# Designing a Nanobody Against a DUF5131 Family Protein

The target is a DUF5131 family protein from Pseudomonadota, and the binder is a nanobody; residues are numbered sequentially along each chain.

Target sequence: MGGIDTDTGLSNPGIDWVVVGGESGPKARPMHPDWTRSLRDQCAAAGVPFLLKQWGEWLPIDQGKPDWYDYLYRSRVVAKDGESQTALDDIHGRKCTAPELCLRIDGEHTSLSAPGAFQAGKSPVQAFRIGRKAAGRLLDGRLHDEYPNHGRMALFQEGRAHG

Starting nanobody, the first incumbent: QVQLQESGGGLVQAGGSLRLSCAASERDSSNILIGWFRQAPGREREFLAQILIRAGLIYYAESVKDRTTISRDNAKNTVYLEMNNLNADDTGIYFCAARYLTYESPNGEFPYWGQGTQVTVSS

Predicted starting complex, target first:
Amino acid sequence: MGGIDTDTGLSNPGIDWVVVGGESGPKARPMHPDWTRSLRDQCAAAGVPFLLKQWGEWLPIDQGKPDWYDYLYRSRVVAKDGESQTALDDIHGRKCTAPELCLRIDGEHTSLSAPGAFQAGKSPVQAFRIGRKAAGRLLDGRLHDEYPNHGRMALFQEGRAHG
Amino acid sequence: QVQLQESGGGLVQAGGSLRLSCAASERDSSNILIGWFRQAPGREREFLAQILIRAGLIYYAESVKDRTTISRDNAKNTVYLEMNNLNADDTGIYFCAARYLTYESPNGEFPYWGQGTQVTVSS
């Protein structure tokens, strides 16, 4: 677990609000849910408001609503002999969204087939490229919409700067 | 908590096929992900394929997708991996693994593993 200094962001008396958001768009990078959980938990311990703005383009596989997988796979129909499932999903236009990368806690992300994608001790998580709107903003099933009255903001995005 | 047991390994000639089974101890009414991996001695484990049981979503590693099929039999609580046109590089221990798709953050992507089944491809 590295990349965020817990003493500089949340236990410092100068931080009055933490806002977290994943990237959107064609070059968006995924955001590891354990980074987001760590910030949530530190905010709770410090009495600092926490807002999860968006997952961004990439939804971690464990952050969808319990029944979303049924809806995400509506075009999940039938690879027959001689068909690839990926090509079939594209043809039907109701794309079956599949995990497209594996993200590790250190920020490395690769295809699922790359060597070391599921390296033990790196907390690998698969992520779906489903777009900002569909990915939503639930962390472990809950909205985090806390706002301060006044104060400084710490903005967090995939390994980016504090404050 | 799911328990997994692989079977169907053994010695196979190059160009042949394998069909492995992963028997699960629980019915698949829950939101569970079953994956297949393999590992040769001295190498990192390699992802092969996975199936998201509730939705039926299947994903194959690019290196094997044209000769690999994952499927399941609900009546037997069993997931199958079939692979054709085997070669010596396919030799290794094949594992199935499982994860519940829950909001909790368990260690690692797949916390539950079977004991593995050896596949040896004669050159």

Every structure and every verdict below was computed; none has been tested at the bench.

## Y103E and S105D

This variant carried two substitutions in CDR3: Y to E at position 103 and S to D at position 105. In the incumbent, the Y103 side chain hydrogen-bonded to the backbone of the target's G64 and packed against P66, D140 and G141. S105 only grazed R37.

Binding to the target was predicted to be diminished by the pair, and the incumbent stayed. The pose shifted, E103 kept only slight contact with the target's D62, and D105 had no lasting contact. A likely factor is that E103 placed a negative charge near an acidic residue.

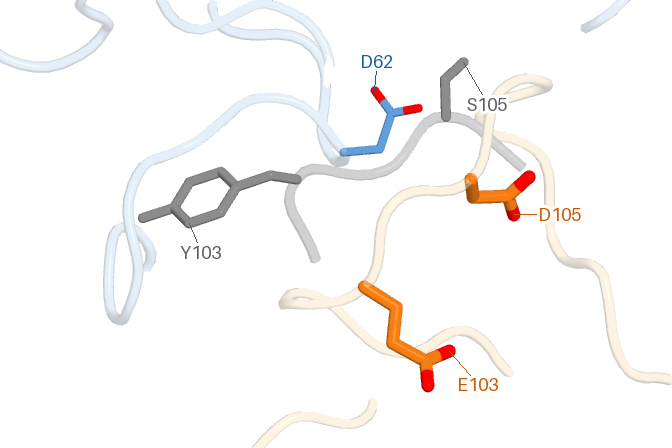
Y103E and S105D near target residue D62, with the old side chains in gray, the new ones in orange and the target's residue in blue; the old binder is laid onto the new pose. Only one of the repeated predictions is pictured each time, with dashes for its possible hydrogen bonds; the text goes by what most predictions agree on, which may be fewer bonds.

## L33R and F110R

Here L became R at position 33 in CDR1, and F became R at position 110 in CDR3. L33 had made light contact with the target's I61 and Q126, while F110 had packed against F118.

The double substitution was predicted to compromise affinity severely, so the incumbent was retained. No reliable pose emerged, and the new contacts cannot be read. Replacing a hydrophobic ring beside F118 with a charged chain may have contributed, but L33R was not tested separately.

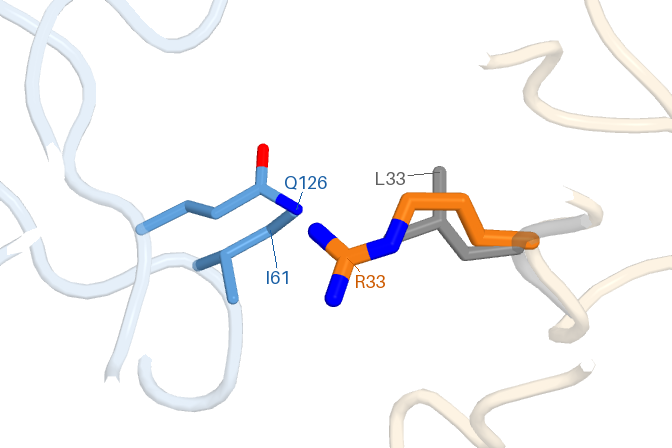
L33R near target residues I61 and Q126, with the variant laid onto the earlier design's pose.

## E104L and F110L

Two CDR3 positions changed: E to L at 104 and F to L at 110. E104 had no steady partner on the target; F110 again began from its packing on F118.

Against the incumbent, this variant lost on predicted affinity by a wide margin and was set aside. Its pose was too uncertain to interpret. Leucine is hydrophobic but lacks phenylalanine's aromatic ring, which may have mattered at position 110.

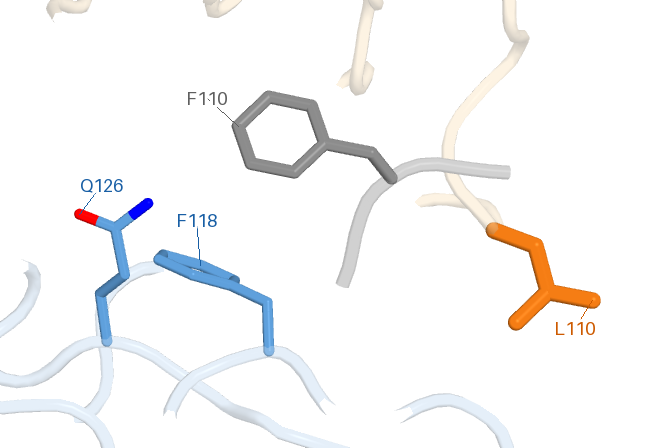
F110L near target residues F118 and Q126, with the variant laid onto the earlier design's pose.

## L33Y and Y103F

This variant combined L to Y at position 33 with Y to F at position 103. L33 had touched I61 and Q126 lightly. Y103 had supplied the side-chain hydrogen bond to G64's backbone and the packing on P66, D140 and G141.

Carrying both substitutions, the binder was predicted to be far poorer at binding than the incumbent, which remained in place. No dependable pose was available. Phenylalanine keeps the ring but cannot form tyrosine's side-chain hydrogen bond, a possible part of the loss.

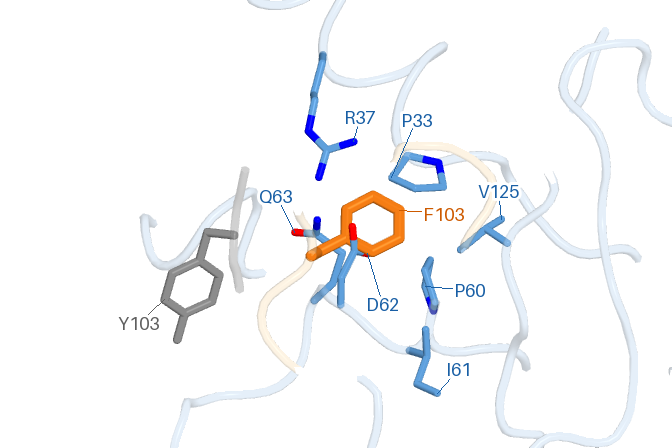
Y103F near target residues R37, I61, D62 and V125, with the variant laid onto the earlier design's pose.

## G108E and F110L

G to E at position 108 was paired with F to L at position 110, both in CDR3. G108 had made slight contact with the target's S123 and P124, and F110 had packed on F118.

This binder was predicted to bind much more weakly than the incumbent, which was kept. Its placement was again unreliable. Glutamate brought both bulk and charge to a glycine position, which may have been poorly tolerated, though F110L clouds the comparison.

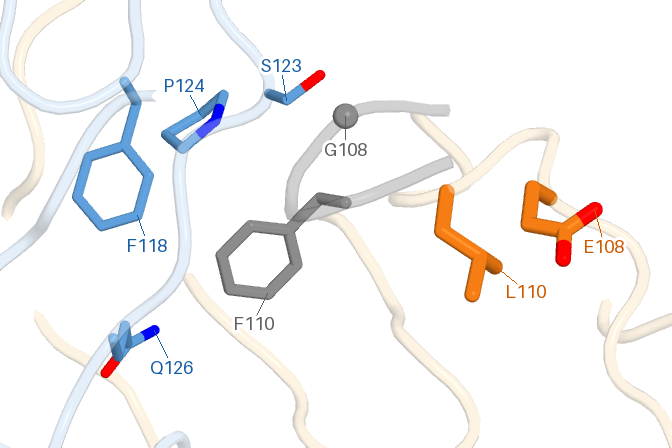
G108E and F110L near target residues F118, S123, P124 and Q126, with the variant laid onto the earlier design's pose.

## L57M and F110L

L to M at position 57, in CDR2, accompanied F to L at position 110. L57 had packed on the target's Y73 and A98; F110 had packed on F118.

Predicted binding was strongly diminished, and the incumbent stood. Without a trustworthy pose, the contacts do not explain the result. Methionine is also hydrophobic, so L57M is not an obvious culprit. F110L had now appeared with three different partners, but never alone.

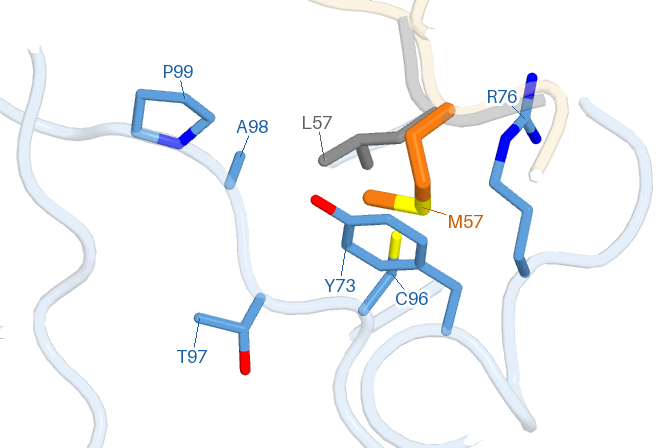
L57M near target residues Y73, R76, T97 and A98, with the variant laid onto the earlier design's pose.

## Y59R and T102L

Y became R at position 59 in CDR2, and T became L at position 102 in CDR3. Y59 had packed on the target's L112, whereas T102 had only brushed D62.

The pair was predicted to compromise affinity badly, and neither substitution was carried forward. No confident arrangement could be read. Arginine put a charge where an aromatic side chain had met hydrophobic L112, a plausible contributor.

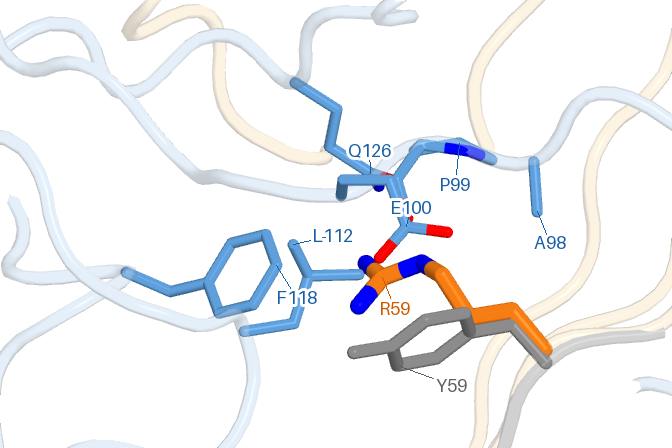
Y59R near target residues E100, L112, F118 and Q126, with the variant laid onto the earlier design's pose.

## L33T and L57I

This variant changed L to T at position 33 and L to I at position 57. L33 had lightly touched I61 and Q126; L57 had packed on Y73 and A98.

Against the incumbent, it lost heavily on predicted affinity, leaving the design unchanged. The pose was not dependable. Threonine is smaller and more polar than leucine, which may have weakened the site around I61, but the two effects cannot be separated.

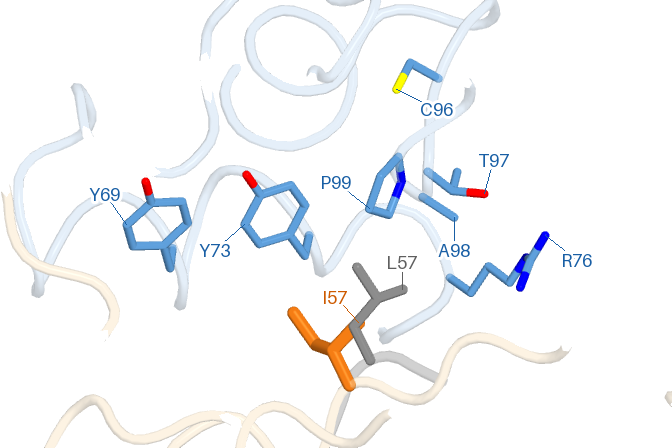
L57I near target residues Y69, Y73, T97 and A98.

## G56R and N107S

G to R at position 56 in CDR2 was joined by N to S at position 107 in CDR3. Neither original residue had a steady contact with the target.

Carrying both, the binder was predicted to be greatly improved in binding and became the new incumbent, with R56 and S107 carried forward. R56 made only slight contact with the target's Y73, A79 and K80, and S107 made none that lasted. The pose shifted, however: N31 gained a hydrogen bond to Y69, and R54 gained one to Y69 plus a salt bridge with D67. Y103 lost its hydrogen bond to G64 and its packing on P66. The gain probably came from the rearrangement as a whole; neither substitution can be credited alone.

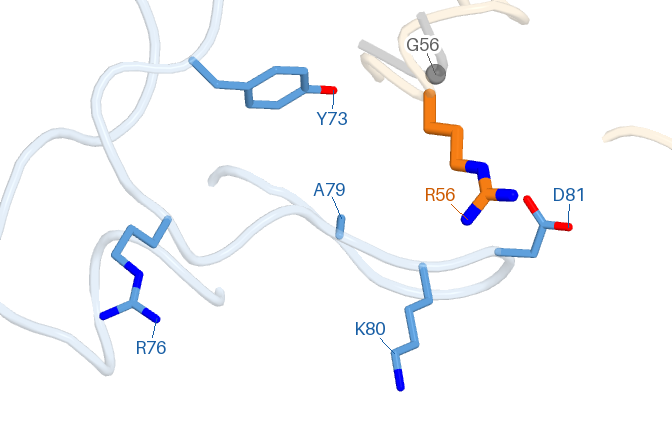
G56R near target residues Y73, A79, K80 and D81.

## L52I and E109Q

L to I at position 52, in CDR2, was combined with E to Q at position 109, in CDR3. In the new incumbent, L52 barely met the target's L72. E109 packed on F118, P124, V125 and Q126, hydrogen-bonded through its side chain to Q126 and that residue's backbone, and shared a backbone-to-backbone hydrogen bond with P124.

This binder was predicted to bind more strongly than the incumbent and replaced it, carrying I52 and Q109 forward. I52 packed on F128. Q109 kept both hydrogen bonds to Q126 and packed on I61, F118 and Q126, but lost the bond with P124. In the shifted pose, the backbones of I58 and Y60 gained hydrogen bonds to T86 and S113, while R54 lost its salt bridge with D67. Glutamine's neutral polar side chain may have suited this site, though the pair was judged together.

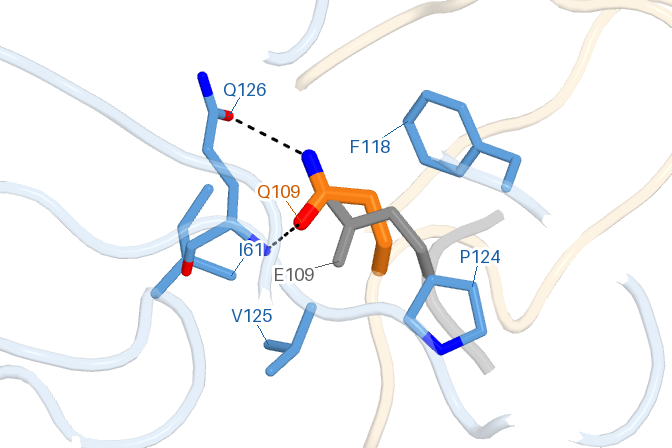
E109Q near target residues I61, F118, P124, V125 and Q126.

## R56E and Y59L

R to E at position 56 was paired with Y to L at position 59. R56 now formed a salt bridge with the target's D81, packed on it, and hydrogen-bonded through its side chain to K80's backbone and through its backbone to Q85's. Y59 packed on E100 and L112.

Predicted binding was diminished, and the incumbent remained. E56 had no steady contact, and L59 kept only E100. Backbone hydrogen bonds from I58, Y60 and E62 also disappeared. Glutamate cannot form a salt bridge with aspartate and carries the same charge, a likely part of the loss.

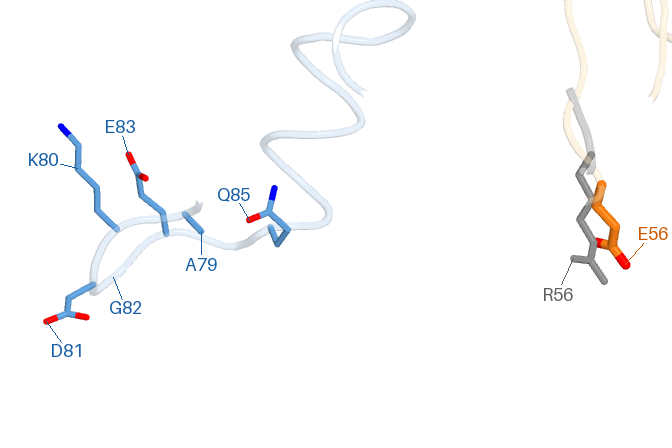
R56E near target residues K80, D81, E83 and Q85.

## Y59W and R99Y

This variant carried Y to W at position 59 and R to Y at position 99, in CDR3. Y59 had packed on E100 and L112, and R99 on the target's I61 and D62.

The two substitutions were predicted to compromise affinity strongly, so the incumbent held. W59 packed on E100 and F128, no longer on L112; Y99 still packed on I61 and D62. Backbone hydrogen bonds from Y60 and E62 to S113, and from G108 to D62, were lost. Removing arginine's positive charge beside acidic D62 may have contributed.

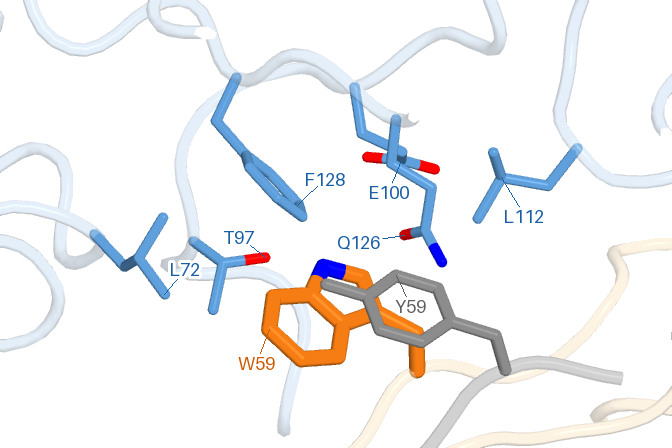
Y59W near target residues L72, E100, L112 and F128.

## L101M and F110S

L became M at position 101 and F became S at position 110, both in CDR3. L101 had hydrogen-bonded through its backbone to the target's W68 and packed on Y69. F110 had packed on F118.

Against the incumbent, this variant lost by a large margin on predicted affinity and was not adopted. M101 packed on I61 and Y69, but S110 had no steady contact. The pose shifted, costing R56's salt bridge with D81 and the backbone bonds from I58 and Y60. Small, polar serine probably could not replace phenylalanine's packing on F118.

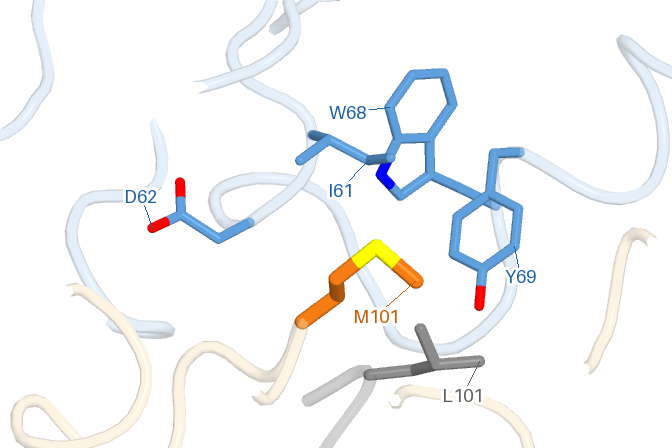
L101M near target residues I61, D62, W68 and Y69.

## Y103R and F110V

Y to R at position 103 was combined with F to V at position 110. Y103 now packed on the target's D140 and G141, and F110 on F118.

Carrying these substitutions, the binder was predicted to be greatly impaired in binding, and the incumbent was kept. The pose was different: R103 merely skimmed R37 and D62, and V110 only grazed A120. Valine is smaller than phenylalanine and has no ring, which may help explain the lost packing on F118.

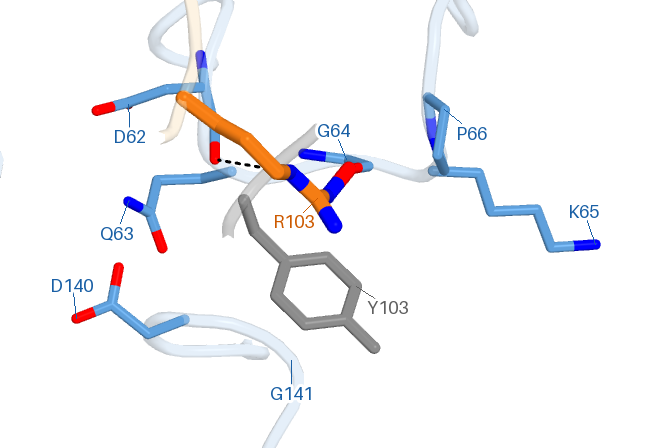
Y103R near target residues D62, G64, P66, D140 and G141.

## L57I and S107N

L to I at position 57 was paired with S to N at position 107. L57 now packed on the target's Q85, and S107 lightly touched R37 and D62.

This binder was predicted to bind more weakly than the incumbent, which was retained. I57 packed on L72 and Y73, while N107 had no steady contact. The pose shifted, and R56's salt bridge with D81 was lost along with the backbone bonds from I58 and Y60. Since isoleucine is as hydrophobic a replacement as could be expected, those losses elsewhere are the likelier explanation.

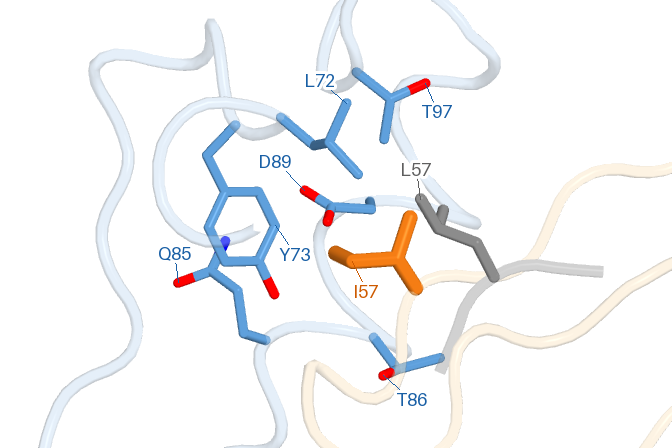
L57I near target residues L72, Y73, Q85 and T86.

## The Final Design

The overall best design carried L52I, G56R, N107S and E109Q, and its predicted binding was far stronger than the starting nanobody's.

Final nanobody: QVQLQESGGGLVQAGGSLRLSCAASERDSSNILIGWFRQAPGREREFLAQIIIRARLIYYAESVKDRTTISRDNAKNTVYLEMNNLNADDTGIYFCAARYLTYESPSGQFPYWGQGTQVTVSS

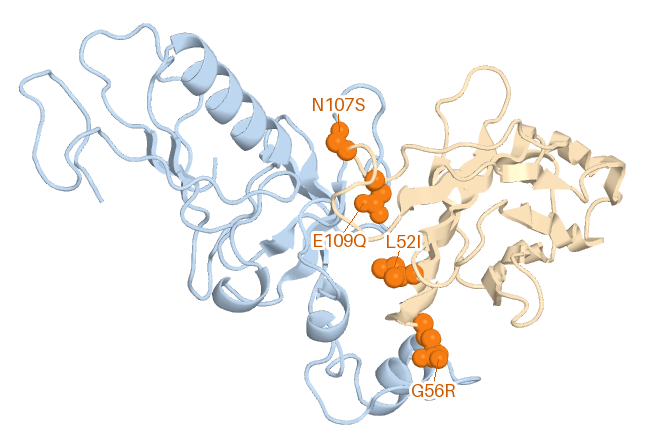
The whole final complex, with the target in pale blue, the binder in pale orange and the side chains that differ from the start as orange spheres.

## What This Target Wanted From a Binder

The predictions most consistently favored a large aromatic side chain at position 110, facing the target's F118. Arginine, leucine, serine and valine there all accompanied large predicted losses, although always beside a second substitution. Tyrosine was likewise favored at 59, near E100 and L112, and at 103, near D140 and G141; no replacement tried at either helped.

At position 56, the predictions favored a positive charge that could reach D81, and a negative one is best avoided. Arginine at 99, beside D62, also appeared worth keeping. Glutamine at 109 suited the polar contact with Q126, and isoleucine at 52 suited F128, but these two arrived together. Leucine remained the favored choice at 33, 57 and 101, with the individual effects unresolved.

Finally, the backbone hydrogen bonds from I58 to T86 and from Y60 to S113 came with a predicted gain, and one or both were missing from several weaker variants. The predictions therefore favored substitutions that left the binder's overall placement undisturbed.